The target is a BolA-like protein from a eukaryote, and the binder is a nanobody. Residues are numbered sequentially along each chain.

Target sequence: MGVTKEKVESTLTSKLNPSHLEVIDTSGGCGAKFEIEIVSEQFEGKRLLARHRLVNAALEEEMKQIHALSIKKAMTPEQWKQQQESNAAA

Starting binder sequence: QVQLVESGGGLVQAGGSLRLSCAASGSVSSINNMGWYRQAPGKQRDFLAVIWNTGKTIYADSVKGRFTISRDNAKNTAYLQMNSLKVEDTAVYYCAATSIADLGKRYWGQGTQVTVSS

This is the structural model for those sequences.
Amino acid sequence: MGVTKEKVESTLTSKLNPSHLEVIDTSGGCGAKFEIEIVSEQFEGKRLLARHRLVNAALEEEMKQIHALSIKKAMTPEQWKQQQESNAAA
Amino acid sequence: QVQLVESGGGLVQAGGSLRLSCAASGSVSSINNMGWYRQAPGKQRDFLAVIWNTGKTIYADSVKGRFTISRDNAKNTAYLQMNSLKVEDTAVYYCAATSIADLGKRYWGQGTQVTVSS
Repeated sequence: MGVTKEKVESTLTSKLNPSHLEVIDTSGGCGAKFEIEIVSEQFEGKRLLARHRLVNAALEEEMKQIHALSIKKAMTPEQWKQQQESNAAA
Repeated sequence: QVQLVESGGGLVQAGGSLRLSCAASGSVSSINNMGWYRQAPGKQRDFLAVIWNTGKTIYADSVKGRFTISRDNAKNTAYLQMNSLKVEDTAVYYCAATSIADLGKRYWGQGTQVTVSS
């Protein structure tokens, strides 16, 4: 059995204080596969690999029960704002 | 710029309840979430609960089932209903808000003391 979407959200919120967070269970509700979009000030100054490591480290306990984790976005708030402005202009 | 003012803290006996309020002012339309944290003496500030503009709520495991976050959008006010209080809940409670227009900057209130006596 996997973990709940709510548990993943709670852990990421507690450890990374995101300004945007989206967690999608892609395993049909079984809690075994998730896609994540996360925006956090804690990613400032870090390359993408280091940001992914922060997310994986935050979810260390949950990862024992998760088969697949896809981090679709790991952005700083500034990067997120710039992306939103570009999308609105398009 | 967002200003946050907490109220509702005080002294309460174990098993009792308190309701905290956090009124936001300033550039309130840019706030995408409001939340509550607490800090006990000698400890780091701990996440308790957050409510997003969508109405979605997220709770820390330590308070799930005892604390309820809510928001009155018309008043730009977030609330934390705290039930079944324990001595371990004694802390300074802080309101926070995240502003999208300010690059995800988090604003903090001054804090309100909650003391739970046995």

Every structure here is a computer model, and every statement about binding is a prediction drawn from such models, not a measurement.

## Variant 1

Is the V50I, I58V, G104D, K105S variant worse at binding than the running best, which for now is the starting binder?

Yes, it is predicted to be far worse, so the starting binder stays. In CDR2, Ile58 packs against the target's Glu9 and Ser10, while Val50 only grazes Thr13. In CDR3, Gly104 and Lys105 both sit lightly near Glu41. The variant has no reliable modelled placement, so its new contacts can't be read. One plausible factor is G104D, which brings a negative charge towards Glu41.

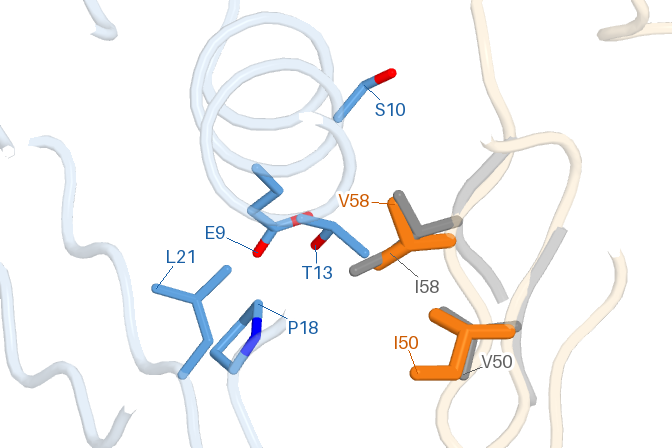
Close-up of V50I and I58V near target residues Glu9, Ser10, Thr13, Pro18 and Leu21, with the old side chains gray, the new ones orange and the target blue. Each close-up shows one of several predicted models, with close polar atoms joined by dashes; the description keeps to bonds found in a majority of the models.

## Variant 2

Should I prioritize W52Q, K56L, Y59N and G104F when choosing which binders to make?

No, deprioritize them; predicted binding falls sharply, and the starting binder remains the running best. Trp52 in CDR2 packs on the target's Ser19 and His20. Nearby, Lys56 forms a salt bridge with Glu9, despite having the like-charged Lys5 close by. The model finds no dependable pose for the variant. K56L probably hurts, since leucine has no charge to offer Glu9, but four mutations share the result.

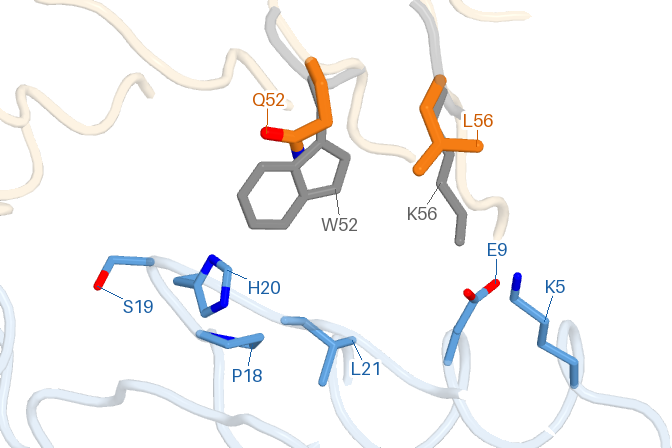
Close-up of W52Q and K56L, laid onto the earlier design's pose, with target residues Lys5, Glu9, Pro18, Ser19, His20 and Leu21.

## Variant 3

Suppose W52F, I58V and A101D were introduced into the binder. What would happen to its binding?

It would probably weaken, by a plain margin, so nothing is carried forward. The two CDR2 mutations are conservative: phenylalanine is still aromatic, and valine is still hydrophobic. In CDR3, Ala101 barely meets the target's Lys81, and an aspartate there might even be expected to attract it. With no trustworthy pose for the variant, the contacts don't explain the loss.

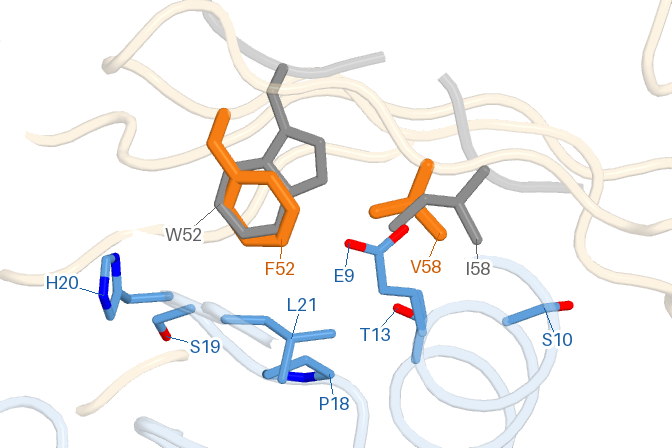
Close-up of W52F and I58V, with target residues Glu9, Ser10, Thr13, Pro18, Ser19, His20 and Leu21.

## Variant 4

Is the V50Y, I58A, R106E variant an improvement over the running best for binding the target?

No, it's a large step backward by prediction, and the starting binder is kept. Arg106, in CDR3, hydrogen-bonds to the target's Asn17 and to the backbone of Asn17 and Pro18, and also packs on Asn17. R106E reverses the charge and shortens the side chain, which likely disrupts this cluster. I58A also trims a hydrophobic contact with Glu9 and Ser10, so the blame can't be divided, and the variant's own pose is too uncertain to help.

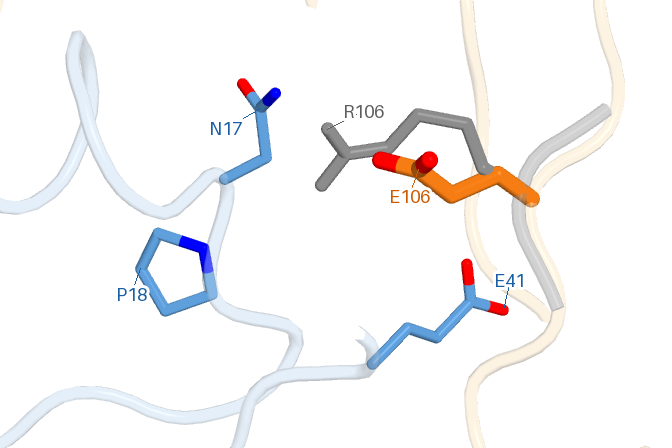
Close-up of R106E, laid onto the earlier design's pose, with target residues Asn17, Pro18 and Glu41.

## Variant 5

Is the I58L, K105P, R106G variant worse at binding than the running best?

Yes, much worse, according to the prediction; the starting binder holds its place. I58L keeps a hydrophobic side chain beside the target's Glu9 and Ser10, and Lys105 had little contact to lose. R106G is the most drastic change: glycine has no side chain with which to replace arginine's bonds and packing at Asn17. That is a likely contributor, though not an isolated one, and no clear pose emerges.

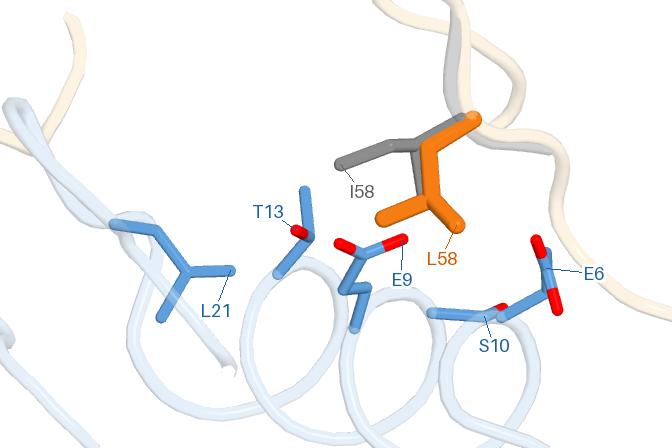
Close-up of I58L, laid onto the earlier design's pose, with target residues Glu6, Glu9, Ser10, Thr13 and Leu21.

## Variant 6

Should I prioritize N33T, W52F, I58V and L103G when choosing which binders to make?

Yes, prioritize them together; predicted binding rises plainly. All four mutations are carried forward in a new running best. In CDR1, Thr33 now packs on the target's Ser19, which Asn33 only brushed. Phe52 touches Pro18, Ser19, His20 and Leu21, a wider patch than Trp52 had, and Val58 keeps the packing on Glu9 and Ser10.

In CDR3, L103G gives up packing on Lys81, but the unchanged Ile100 now packs on Ser19, Pro77 and Trp80. Asn32's bond to the Ser19 backbone and Thr98's packing on Ser19 are lost. The broader hydrophobic contact probably outweighs those losses, but no single mutation can claim the gain.

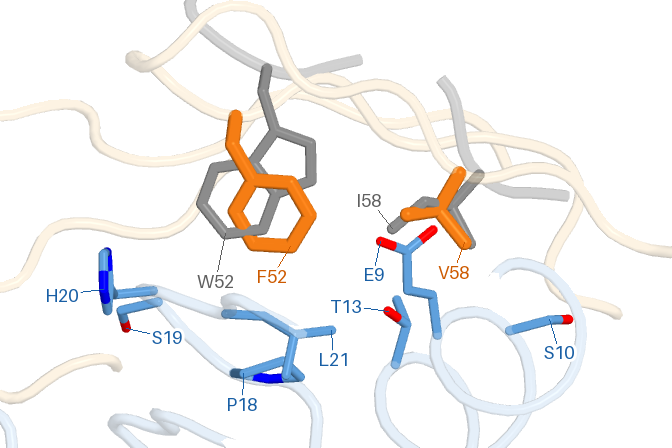
Close-up of W52F and I58V, with target residues Glu9, Ser10, Thr13, Pro18, Ser19, His20 and Leu21.

## Variant 7

Suppose F52I, Y59H and R106W were introduced into the binder. What would happen to its binding?

It would probably weaken a great deal, so the running best is unchanged. Phe52 packs across the target's Pro18, Ser19, His20 and Leu21, and Arg106 still bonds to Asn17 and packs on it. F52I removes an aromatic ring and R106W removes a positive charge; either could plausibly cost binding. Tyr59 bonds to Ser10 through its backbone, so the effect of Y59H is harder to judge. The variant yields no firm pose.

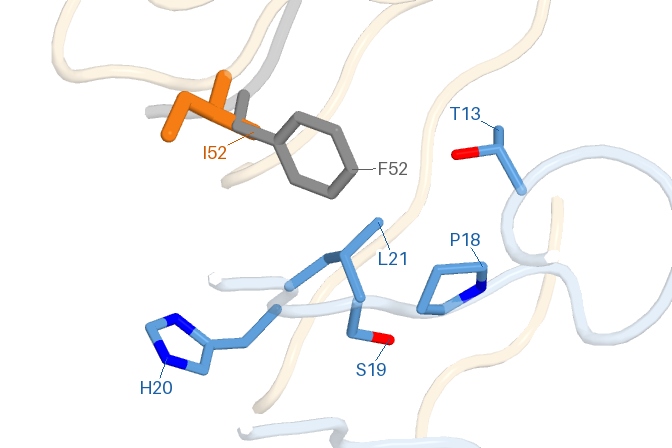
Close-up of F52I, laid onto the earlier design's pose, with target residues Thr13, Pro18, Ser19, His20 and Leu21.

## Variant 8

Is the T33S, T54N, Y59Q, K105R variant an improvement over the running best for binding the target?

No, it's predicted to be a big step backward, and none of it is kept. The mutations look mild. T33S trims a small side chain packed on the target's Ser19, Thr54 has no steady contact, and K105R preserves the positive charge near Glu41. Tyr59's bond to Ser10 comes from the backbone. The known contacts don't account for so large a drop, and the variant's pose is unresolved.

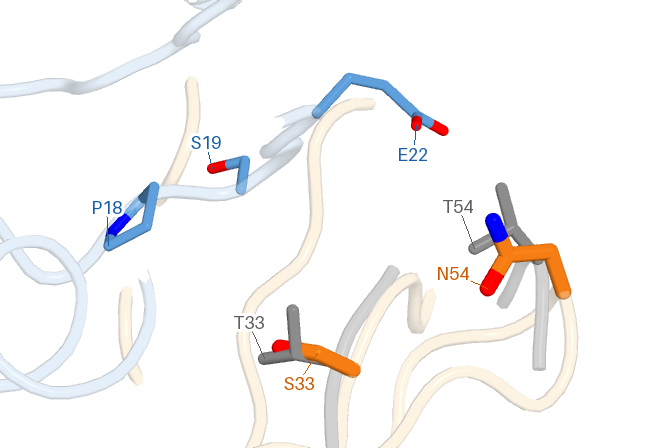
Close-up of T33S and T54N, with target residues Pro18, Ser19 and Glu22.

## Variant 9

Is the K56D, I100N, G104D variant worse at binding than the running best?

Yes, far worse by prediction, and the running best stays put. Lys56 pairs with the target's Glu9, Ile100 packs on Ser19, Pro77 and Trp80, and Gly104 skims several residues, including Glu41. The two new aspartates probably meet repulsion from those glutamates, although Lys5 lies near position 56 too. I100N also puts a polar group in a hydrophobic contact. No settled pose separates these effects.

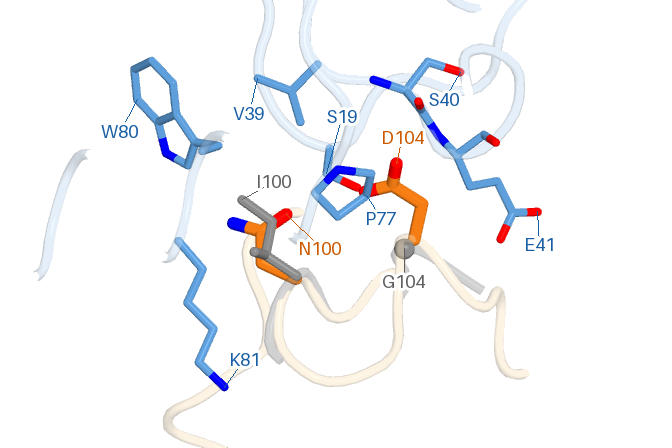
Close-up of I100N and G104D, laid onto the earlier design's pose, with target residues Ser19, Val39, Ser40, Glu41, Pro77, Trp80 and Lys81.

## Variant 10

Should I prioritize F52V, K56G and T57N when choosing which binders to make?

No, deprioritize them; binding is expected to fall heavily, and the running best survives. All three positions are in CDR2. Phe52 covers the target's Pro18 to Leu21, Lys56 forms the salt bridge with Glu9, and Thr57 has no steady contact. Swapping a ring for a small side chain and a charge for none likely strips away much of this anchoring. The model cannot place the variant with confidence.

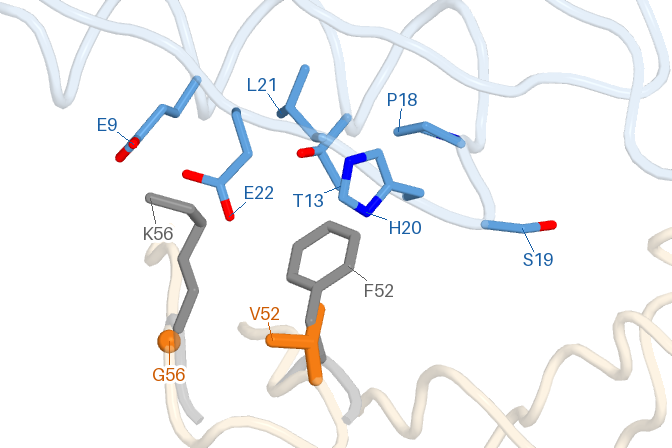
Close-up of F52V and K56G, laid onto the earlier design's pose, with target residues Glu9, Thr13, Pro18, Ser19, His20, Leu21 and Glu22.

## Variant 11

Suppose T33N, T98I, G103L and R106Q were introduced into the binder. What would happen to its binding?

It would probably weaken plainly, so the running best is retained. Here the new contacts are visible, and several look attractive. Asn33 bonds to the target's Pro18 backbone, Ile98 packs on Ser19, Leu103 packs on Glu78, and Asn32 regains its bond to the Ser19 backbone.

Against that, Gln106 keeps the bond to Asn17 but not the packing, Phe52 loses Leu21, and Ile100 loses Ser19 and Pro77. The lost packing may outweigh the added polar bonds.

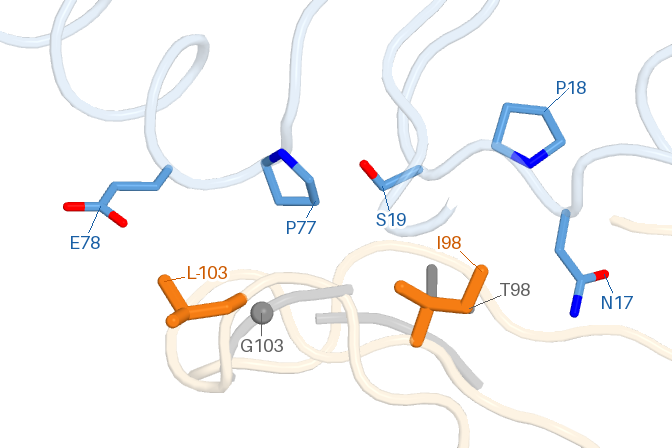
Close-up of T98I and G103L, with target residues Asn17, Pro18, Ser19, Pro77 and Glu78.

## Variant 12

Is the G103Y, G104A, R106S variant an improvement over the running best for binding the target?

No, it's a marked step backward in the prediction, and the running best goes on unaltered. The two CDR3 glycines lie lightly against the target's Glu41 and Pro77, while Arg106 bonds to and packs on Asn17. Serine is short and uncharged, so it probably can't do arginine's job, and tyrosine adds bulk where there was none. Without a reliable pose, their shares remain unknown.

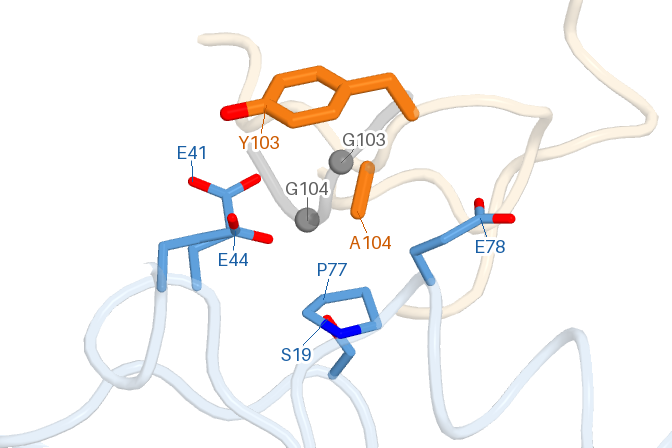
Close-up of G103Y and G104A, with target residues Ser19, Glu41, Glu44, Pro77 and Glu78.

## Variant 13

Is the T33I, Y59F, I100V variant worse at binding than the running best?

Yes, far worse as modelled, so nothing changes in the running best. Thr33 packs on the target's Ser19, and Ile100 on Ser19, Pro77 and Trp80. I100V shortens a hydrophobic side chain, which might loosen that packing. Yet all three mutations are modest, Tyr59's bond to Ser10 is made by its backbone, and the pose is unclear, so the size of the loss is not really explained.

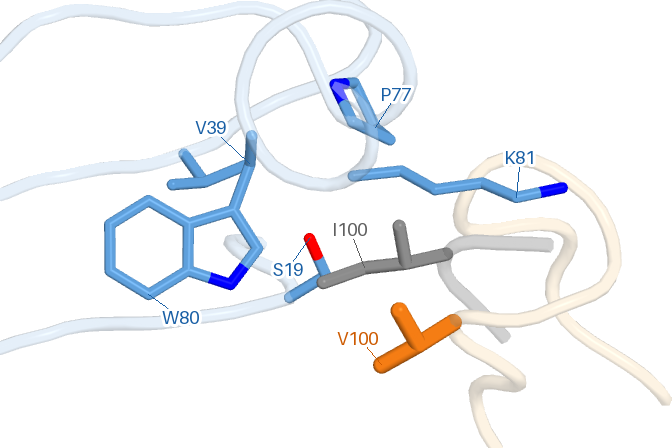
Close-up of I100V, with target residues Ser19, Val39, Pro77, Trp80 and Lys81.

## Variant 14

Should I prioritize T57L, Y59N and G103A when choosing which binders to make?

No, deprioritize them; predicted binding falls plainly, and the running best is kept. Asn59 retains the backbone bond to the target's Ser10, Leu57 finds no steady contact, and Ala103 packs on Glu78. New hydrogen bonds even appear: Asn32 to the Ser19 backbone, Asp61 to Ser10, and the Ala101 backbone to Lys81. But Ile100 loses Ser19 and Pro77, and Arg106 loses its bond to Asn17. Those CDR3 losses probably matter more.

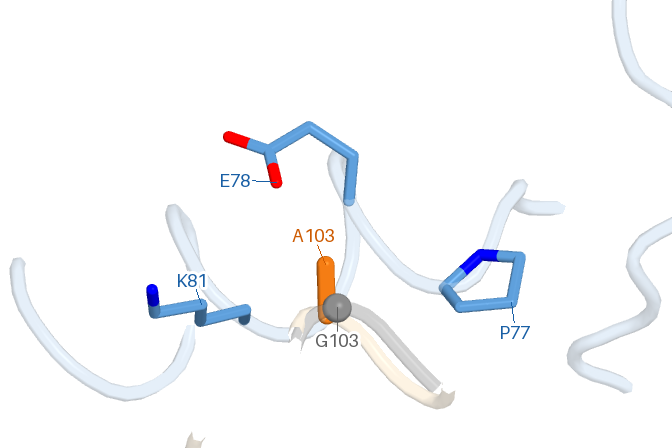
Close-up of G103A, with the old binder laid onto the new pose and target residues Pro77, Glu78 and Lys81.

## Variant 15

Suppose T33G, V50S, T98N and G104F were introduced into the binder. What would happen to its binding?

It would probably weaken severely, leaving the running best in place. Thr33 packs on the target's Ser19 and Val50 on Thr13, while Thr98 and Gly104 touch only lightly. T33G and V50S likely surrender packing, as one deletes a side chain and the other makes it polar. G104F does the reverse, adding a bulky ring. The variant's pose is too doubtful to rank these causes.

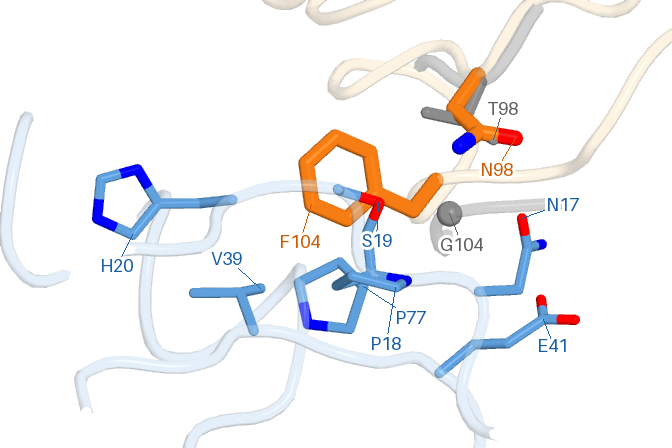
Close-up of T98N and G104F, laid onto the earlier design's pose, with target residues Asn17, Pro18, Ser19, His20, Val39, Glu41 and Pro77.

## Variant 16

Is the V58N, T98H, G104H variant an improvement over the running best for binding the target?

No, it's a long step backward by prediction, and the running best is untouched. Val58 packs on the target's Glu9 and Ser10; Thr98 brushes Asn17 and Ser19. V58N replaces a hydrophobic side chain with a polar one, a likely cost, while both histidines add bulk in CDR3. No convincing pose shows which matters most.

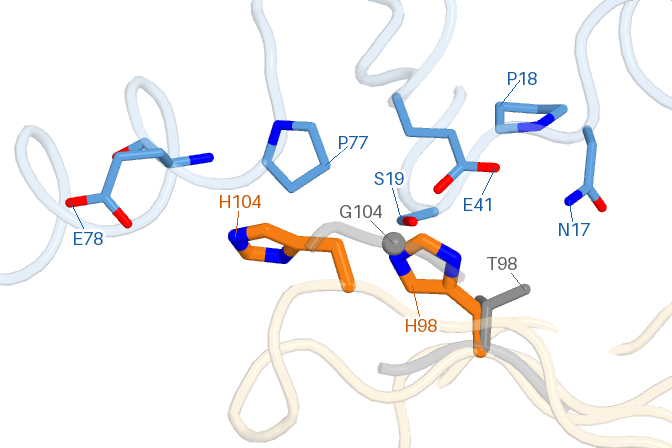
Close-up of T98H and G104H, laid onto the earlier design's pose, with target residues Asn17, Pro18, Ser19, Glu41, Pro77 and Glu78.

## Variant 17

Is the V28T, T57R, T98I variant worse at binding than the running best?

No, it's predicted to be plainly better, and all three mutations are carried forward. Ile98 now packs on the target's Asn17 and Ser19, where Thr98 only brushed them, and Asn32 regains its bond to the Ser19 backbone. Ile100 gives up Ser19 but keeps Pro77 and Trp80. The larger hydrophobic side chain at 98 probably helps. Neither Thr28 nor Arg57 makes a steady contact, so their part is unexplained.

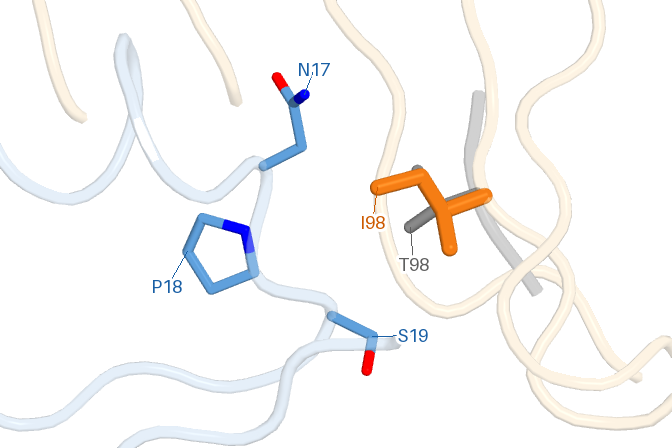
Close-up of T98I, with target residues Asn17, Pro18 and Ser19.

## The overall best

Variant 17 is the overall best, with predicted binding far better than the starting binder's and a moderately confident modelled interface. It carries V28T, N33T, W52F, T57R, I58V, T98I and L103G.

Final binder sequence: QVQLVESGGGLVQAGGSLRLSCAASGSTSSINTMGWYRQAPGKQRDFLAVIFNTGKRVYADSVKGRFTISRDNAKNTAYLQMNSLKVEDTAVYYCAAISIADGGKRYWGQGTQVTVSS

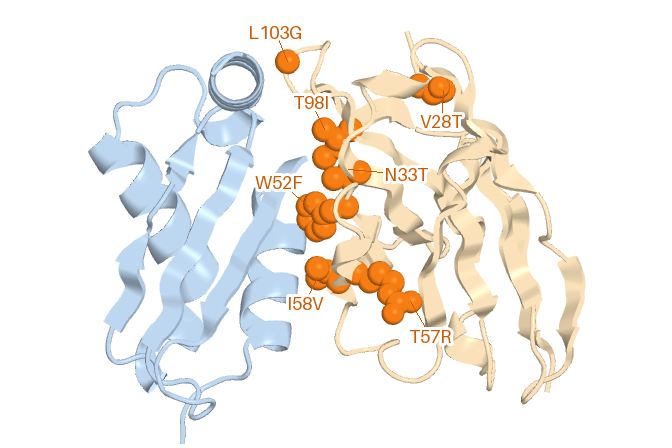
The whole final complex, with the target pale blue, the binder pale orange and the side chains that differ from the start shown as orange spheres.

## What this target wants from a binder

The predictions favor a hydrophobic core with charged and polar contacts around it. Position 52 appears to want an aromatic: Phe52 spans the target's Pro18 to Leu21, while glutamine, isoleucine and valine appear only in losing variants. Position 58 suits valine against Glu9 and Ser10; alanine, leucine and asparagine all came with losses. Ile98 and Ile100 cover Asn17, Ser19, Pro77 and Trp80, though T98I also appeared in a losing variant.

Keep a positive charge at 56 for Glu9, and keep Arg106 at Asn17, since every replacement tried at either position accompanied a loss. Thr33 is the best choice seen beside Ser19. Asp61, which pairs with Lys7, was never varied.

Avoid negative charge near Glu9 and Glu41, and be wary of replacing Gly103 or Gly104. These lessons keep their doubt, because mutations always came in groups, and even mild sets sometimes failed without a clear reason.